Interviewer: What is the target, and where does the binder sit?

Designer: It is a PqqD family protein from Bacillota. A 91-residue minibinder rests two helices against its strands, pairs a strand with one of them, and runs a tail along its helices. All structures and binding effects here are computed, not measured.

Interviewer: The target's sequence is: MKLKKEFILREIAGEYILVPTGETTLNFNGLITVNELGAFIWNNIEKVNSEEDILKLILDEYEVEENIAREDLNEFLNKLKAAEII

The starting binder is: SIQEDLIKLFNKLQLAEEPEEERGTIKELAGYAEIVKDPEQKEILELYRKIAENYEKATKEEIDRVSKKHLEYLKRNMNHIPYGKAEFRRK

Predicted complex (target, then binder):
């Protein structure tokens, strides 16, 4: 999937943030924090073609029921879409 | 504005890869301690000042603790997009 804005993932004392870089510094004024799963999704988002591909990666890596993982993934991607990051 | 400068410096600090860049960014953050009006924000910036005054002895844990306090302040005071309500266990 293609990113519209550049961020770098960083960790501060066990919490993850997406730090704006490049052109994003000029057009993004928010703060994005993610948990470990959000960091995993972020690290794989450009490597896949669809949300379903990401869901398969989550189910392979984590002990979680499919419907729960799908709901969490959809929520995350909708937030990124609303912020015009994807 | 002062708040825009401070968020840019916070981000710059998280991206710093070299001690000199880290030290310089902490000094810049500390410089705003005398300018900001909010007591909570001032307290955080004074913590950066203490790190800058003894940077050679500052630990990564100490810097991370101050960065975490600053992050918690930012989460309450700017447009925050949180993700992650549940923790999933890795296989």
């Amino acid at each position: 999937m293609k990113l519209k804005k550049e961020f770098i993932l960083r960790e501060i004392a066990g919490e993850y943030i997406l730090v704006p870089t490049g052109e994003t510094t000029l057009n993004f004024n928010g703060l994005i924090t993610v948990n470990e799963l959000g960091a995993f999704i972020w690290n794989n988002i450009e490597k896949v073609n669809s949300e379903e591909d990401i869901l398969k990666l989550i189910l392979d890596e984590y002990e979680v029921e499919e419907n729960i993982a799908r709901e969490d993934l959809n929520e995350f991607l909708n937030k990124l879409k609303a912020a015009e990051i994807i | 504005s002062i708040q825009e400068d401070l968020i840019k410096l916070f981000n710059k600090l998280q991206l710093a890869e070299e001690p000199e860049e880290e030290r310089g960014t902490i000094k810049e953050l500390a410089g705003y301690a005398e300018i900001v009006k909010d007591p909570e924000q001032k307290e955080i910036l004074e913590l950066y000042r203490k790190i800058a005054e003894n940077y050679e002895k500052a630990t990564k844990e100490e810097i991370d603790r101050v960065s975490k306090k600053h992050l918690e302040y930012l989460k309450r005071n700017m447009n925050h997009i949180p993700y992650g309500k549940a923790e999933f266990r890795r296989k």

What does the binder substitution R90D do to binding?

Designer: It is predicted to impair it. This tail arginine forms salt bridges with target E36 and E61 and a hydrogen bond with Y62. Aspartate keeps no steady contact, probably because that acidic patch repels it.

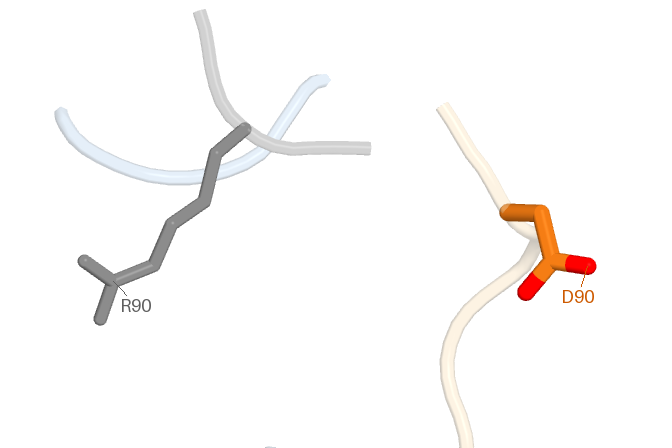
R90D, with the old binder overlaid on the new pose, the old side chain gray and the new orange; target residues, blue elsewhere, are too distant to draw. Each close-up shows one of several predicted models, with close polar atoms joined by dashes; the description keeps to bonds found in a majority of the models.

Interviewer: Could K75F cost the binder some grip?

Designer: Yes, the predicted grip loosens sharply. K75, in helix 4, pairs with target E15 and lies against L31. Phenylalanine cannot make that salt bridge, a plausible cause, though the mutant has no reliable pose to inspect.

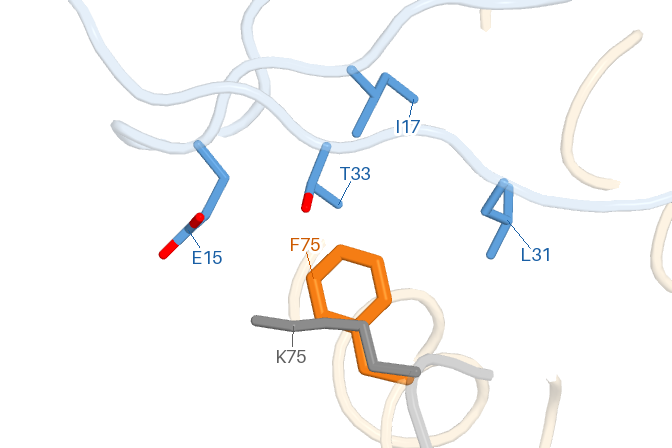
K75F with target E15, I17, L31 and T33.

Interviewer: How does L71I affect affinity?

Designer: Predicted affinity decreases. This helix 4 leucine touches target E15, I17 and L31, whereas isoleucine touches I12 and I17. Branching nearer the backbone seems to redirect an equally hydrophobic side chain.

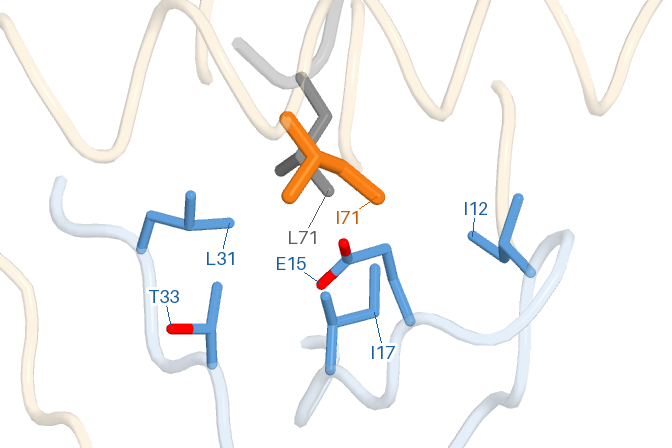
L71I with target I12, E15, I17 and L31.

Interviewer: Does F88I leave binding intact?

Designer: No, modelled binding weakens. The tail's phenylalanine nestles among target L37, Y62, V64, I68, A69 and D72. Isoleucine picks up E36 but loses the last three, apparently too small to fill the pocket.

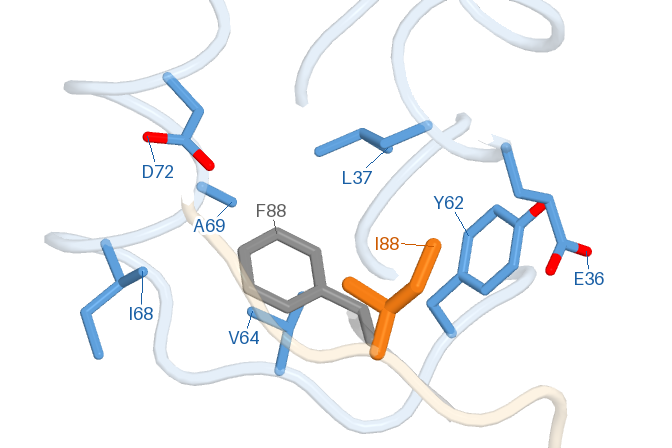
F88I with target L37, Y62, V64, I68, A69 and D72.

Interviewer: Sum up I7L+R89P for me.

Designer: Enhanced binding is predicted, making this the best design so far. In helix 1, L7 gains contact with target N29. In the tail, P89 gives up a salt bridge with target E63 but keeps the backbone hydrogen bond, and may stiffen the loop. Either substitution could be responsible, and both carry forward.

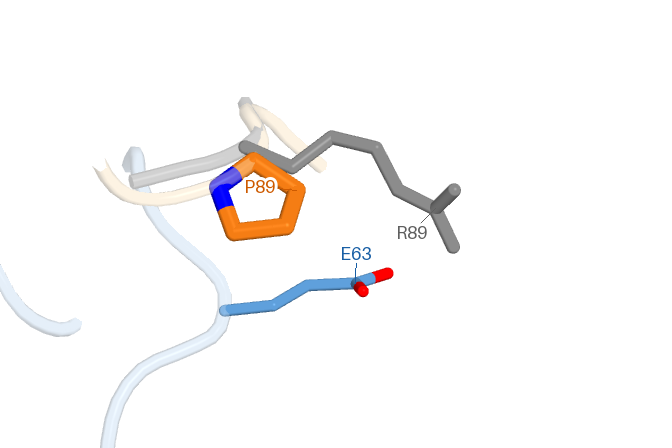
R89P with target E63.

Interviewer: What does adding N79I+P89Y do?

Designer: It greatly impairs predicted binding. Both loop positions keep their backbone bonds, to target L31 and E63 respectively, but binder H80 and I81 lose hydrogen bonds to target T33. Disturbed strand pairing may explain it, though neither substitution can be singled out.

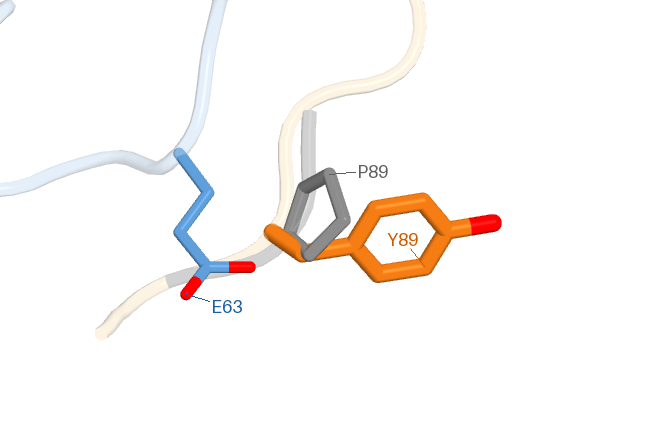
P89Y with target E63.

Interviewer: Could F10S+E72R loosen the grip?

Designer: Yes, the computed grip is far weaker, and the pose becomes uncertain. Serine removes a helix 1 ring that covers target I12 and I17, while arginine replaces a helix 4 acid near target E15. Lost hydrophobic packing is a reasonable suspect, but the two effects are not separated.

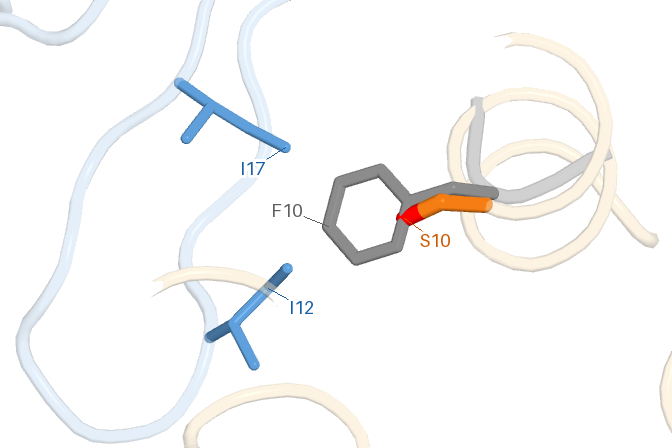
F10S with target I12 and I17.

Interviewer: Evaluate the effect of M78V on affinity.

Designer: Predicted affinity increases, so V78 joins the best design so far. The loop methionine has no steady target contact at this stage, and valine only grazes target L31, so the contacts explain little.

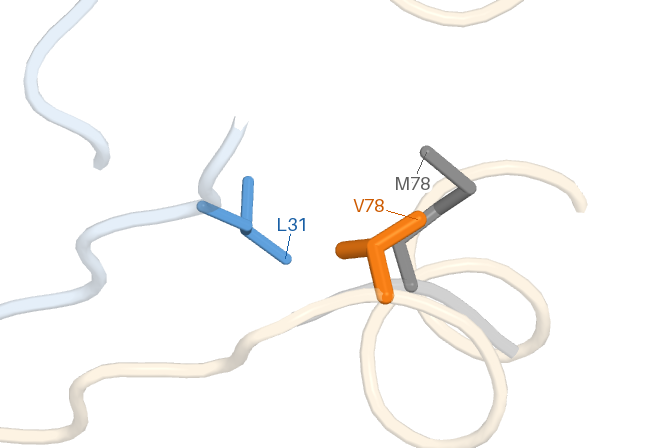
M78V with target L31.

Interviewer: Is binding preserved with L15F?

Designer: No, it is predicted to suffer badly. This helix 1 leucine fits against target I8, V19 and T21, and phenylalanine loses V19. A flat, bulky ring probably fits this surface less well.

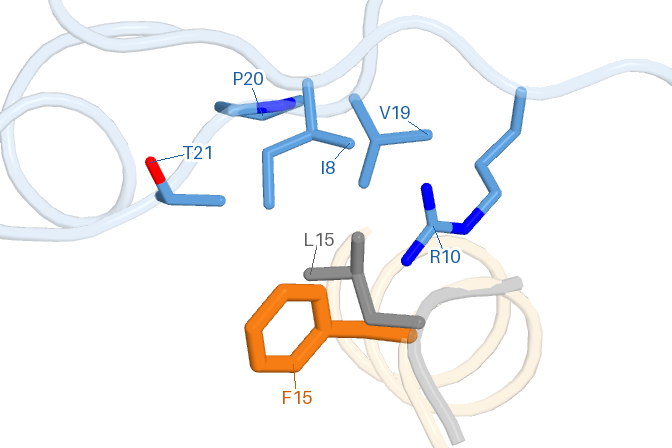
L15F with target I8, V19 and T21.

Interviewer: What is the consequence of L71D?

Designer: Much weaker predicted binding. Packing against target E15, I17 and L31 disappears, and a negative charge lands beside E15. Together with L71I, this suggests the position needs both leucine's hydrophobicity and its shape.

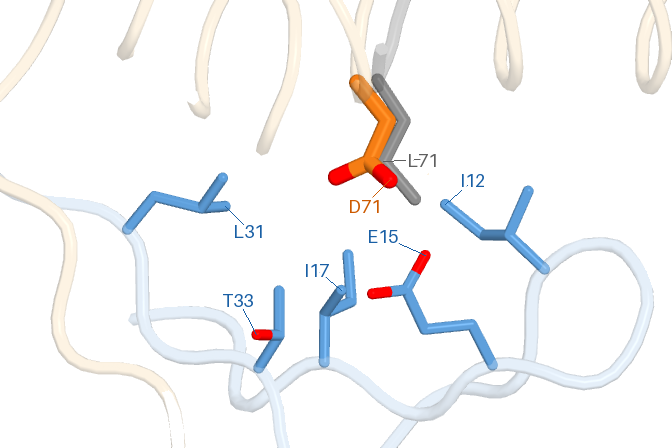
L71D with target E15, I17 and L31.

Interviewer: Explain what K68L does.

Designer: It leaves predicted binding about the same and is not kept. The helix 4 lysine touches target A13 and forms a salt bridge with E15, while leucine simply leans on E15. That bridge may be worth little, or the new packing may compensate.

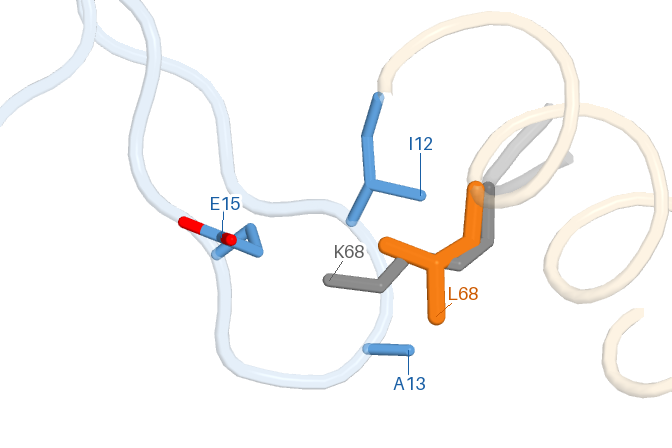
K68L with target I12, A13 and E15.

Interviewer: Could K68L+K85N cost any grip?

Designer: No, the modelled grip stays about as before, and neither is kept. L68 again rests on target E15. In the tail, K85 only brushes target N35, and asparagine brushes N35 and E75, so little seems to be at stake.

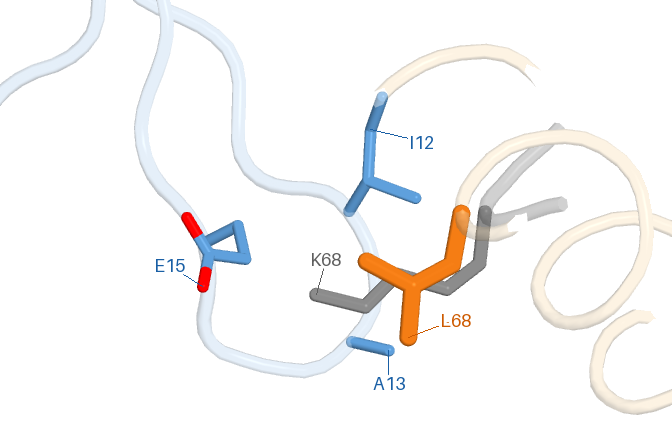
K68L in the double mutant, with target I12, A13 and E15.

Interviewer: What happens to affinity with Y83L?

Designer: It is predicted to increase, and this becomes the best design so far. The strand tyrosine contacts target V34, G38 and F76 and hydrogen bonds to D72. Leucine instead settles among target I32, V34, F76, K79 and L80, preserving the backbone bonds to T33 and N35. A better hydrophobic fit probably outweighs the lost polar bonds. Binder K85 also gains a salt bridge with target E71.

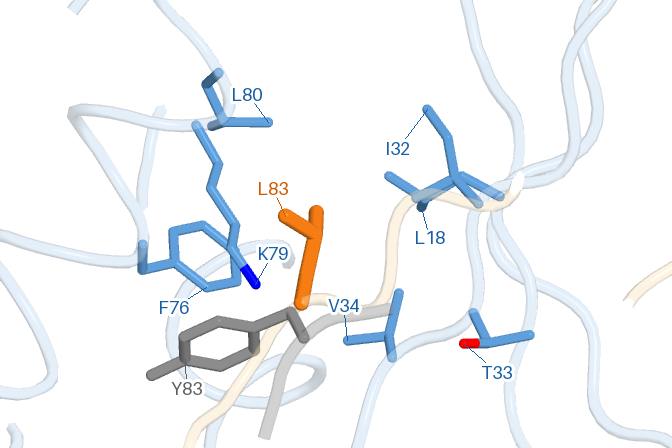
Y83L with target I32, V34, F76, K79 and L80.

Interviewer: Does Q14E leave binding intact?

Designer: Yes, predicted binding is essentially untouched, and Q14 stays. Either residue at this helix 1 position touches target I12 and makes a backbone hydrogen bond to R10. The added charge finds no salt bridge.

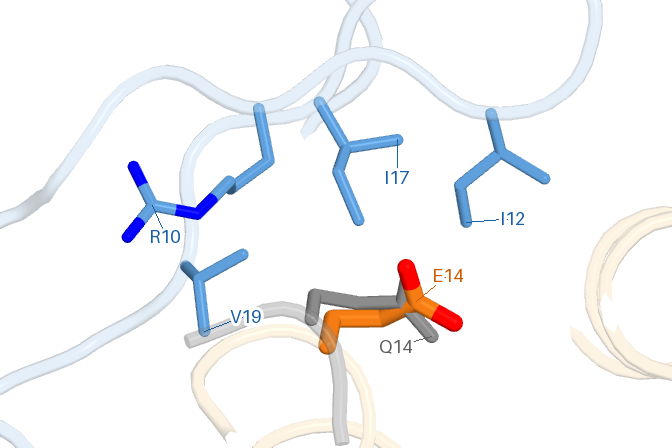
Q14E with target R10 and I12.

Interviewer: How would you summarise N79Y?

Designer: No clear change in computed binding, so N79 stays. Tyrosine keeps the backbone bond to target L31 and adds contact with G30, while binder N11 loses target P20. The gains and losses may roughly cancel.

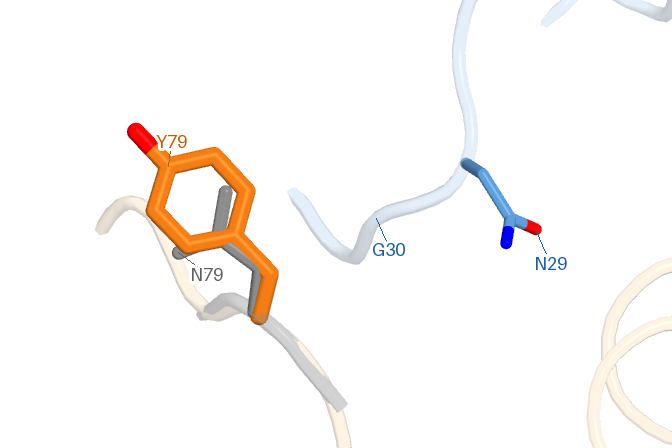
N79Y with target N29 and G30.

Interviewer: What does L15Y do to binding?

Designer: It is expected to impair it. Tyrosine touches target I8, V19 and T21 just as leucine does, so the contacts alone don't explain the loss. As with phenylalanine, the ring may be an awkward shape here.

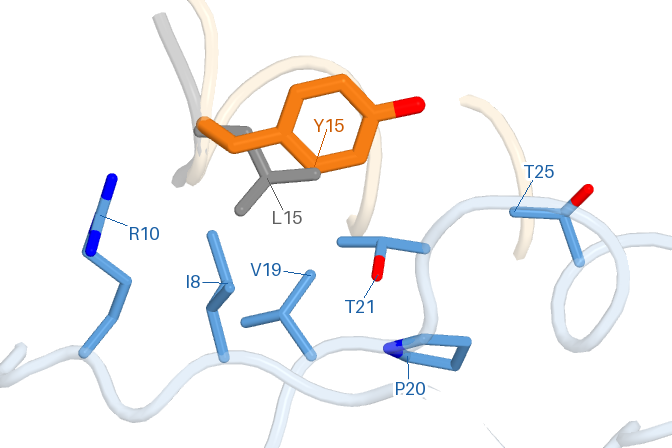
L15Y with target I8, V19 and T21.

Interviewer: Could L74W+G84H weaken the grip?

Designer: Yes, the predicted grip loosens greatly. Position 74 in helix 4 only skims target L31 either way. In the loop, histidine reaches target N35, L37, G38, D72 and F76, where glycine makes scant contact. However, binder P82 and L83 lose backbone hydrogen bonds to target K79 and N35 respectively. Added bulk may pry the strand away, though neither substitution is tested alone.

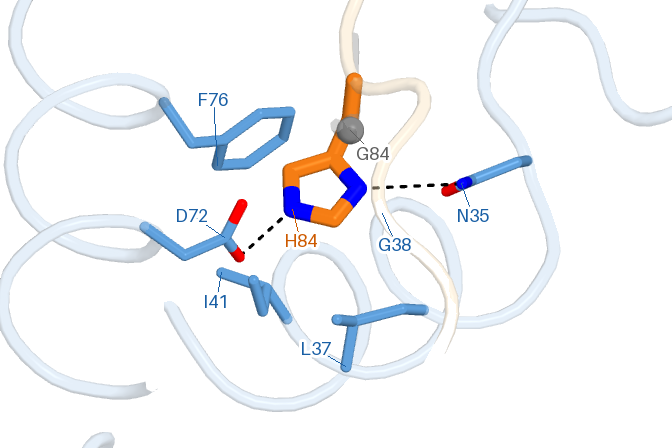
G84H with target N35, L37, G38, D72 and F76.

Interviewer: Which design comes out best overall?

Designer: The one carrying I7L+M78V+Y83L+R89P. It is predicted to bind far better than the start, with a confidently modelled interface.

Its sequence is: SIQEDLLKLFNKLQLAEEPEEERGTIKELAGYAEIVKDPEQKEILELYRKIAENYEKATKEEIDRVSKKHLEYLKRNVNHIPLGKAEFPRK

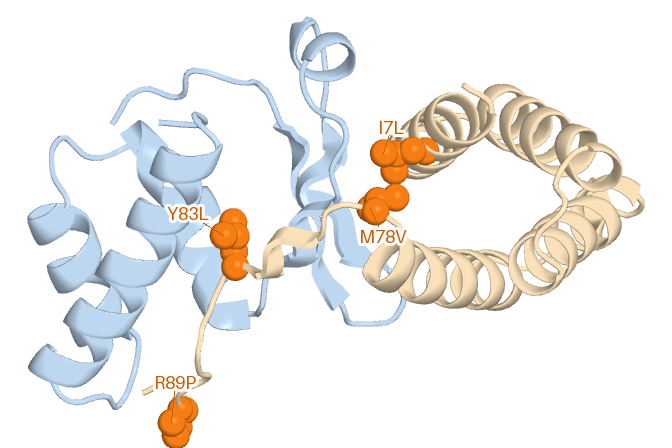
The final complex, with the target pale blue, the binder pale orange and the substituted side chains as orange spheres.

Interviewer: So what does this target want from a binder?

Designer: The predictions favor backbone pairing from binder positions 79 to 83 with target L31, T33 and N35, flanked by well-fitted hydrophobic side chains. On the binder, that means leucine at 15, 71 and 83, phenylalanine at 88 and probably 10, and valine at 78, with L7 and P89 favored as a pair. They also favor positive charges at binder 75 and 90, facing target E15 and E61, while binder 14, 68 and 85 tolerate the substitutions tried.

They argue against aromatic rings at binder 15 and 75, acids at 71 and 90, isoleucine at 71 and 88, and changes that add side-chain contacts at the expense of the strand's hydrogen bonds.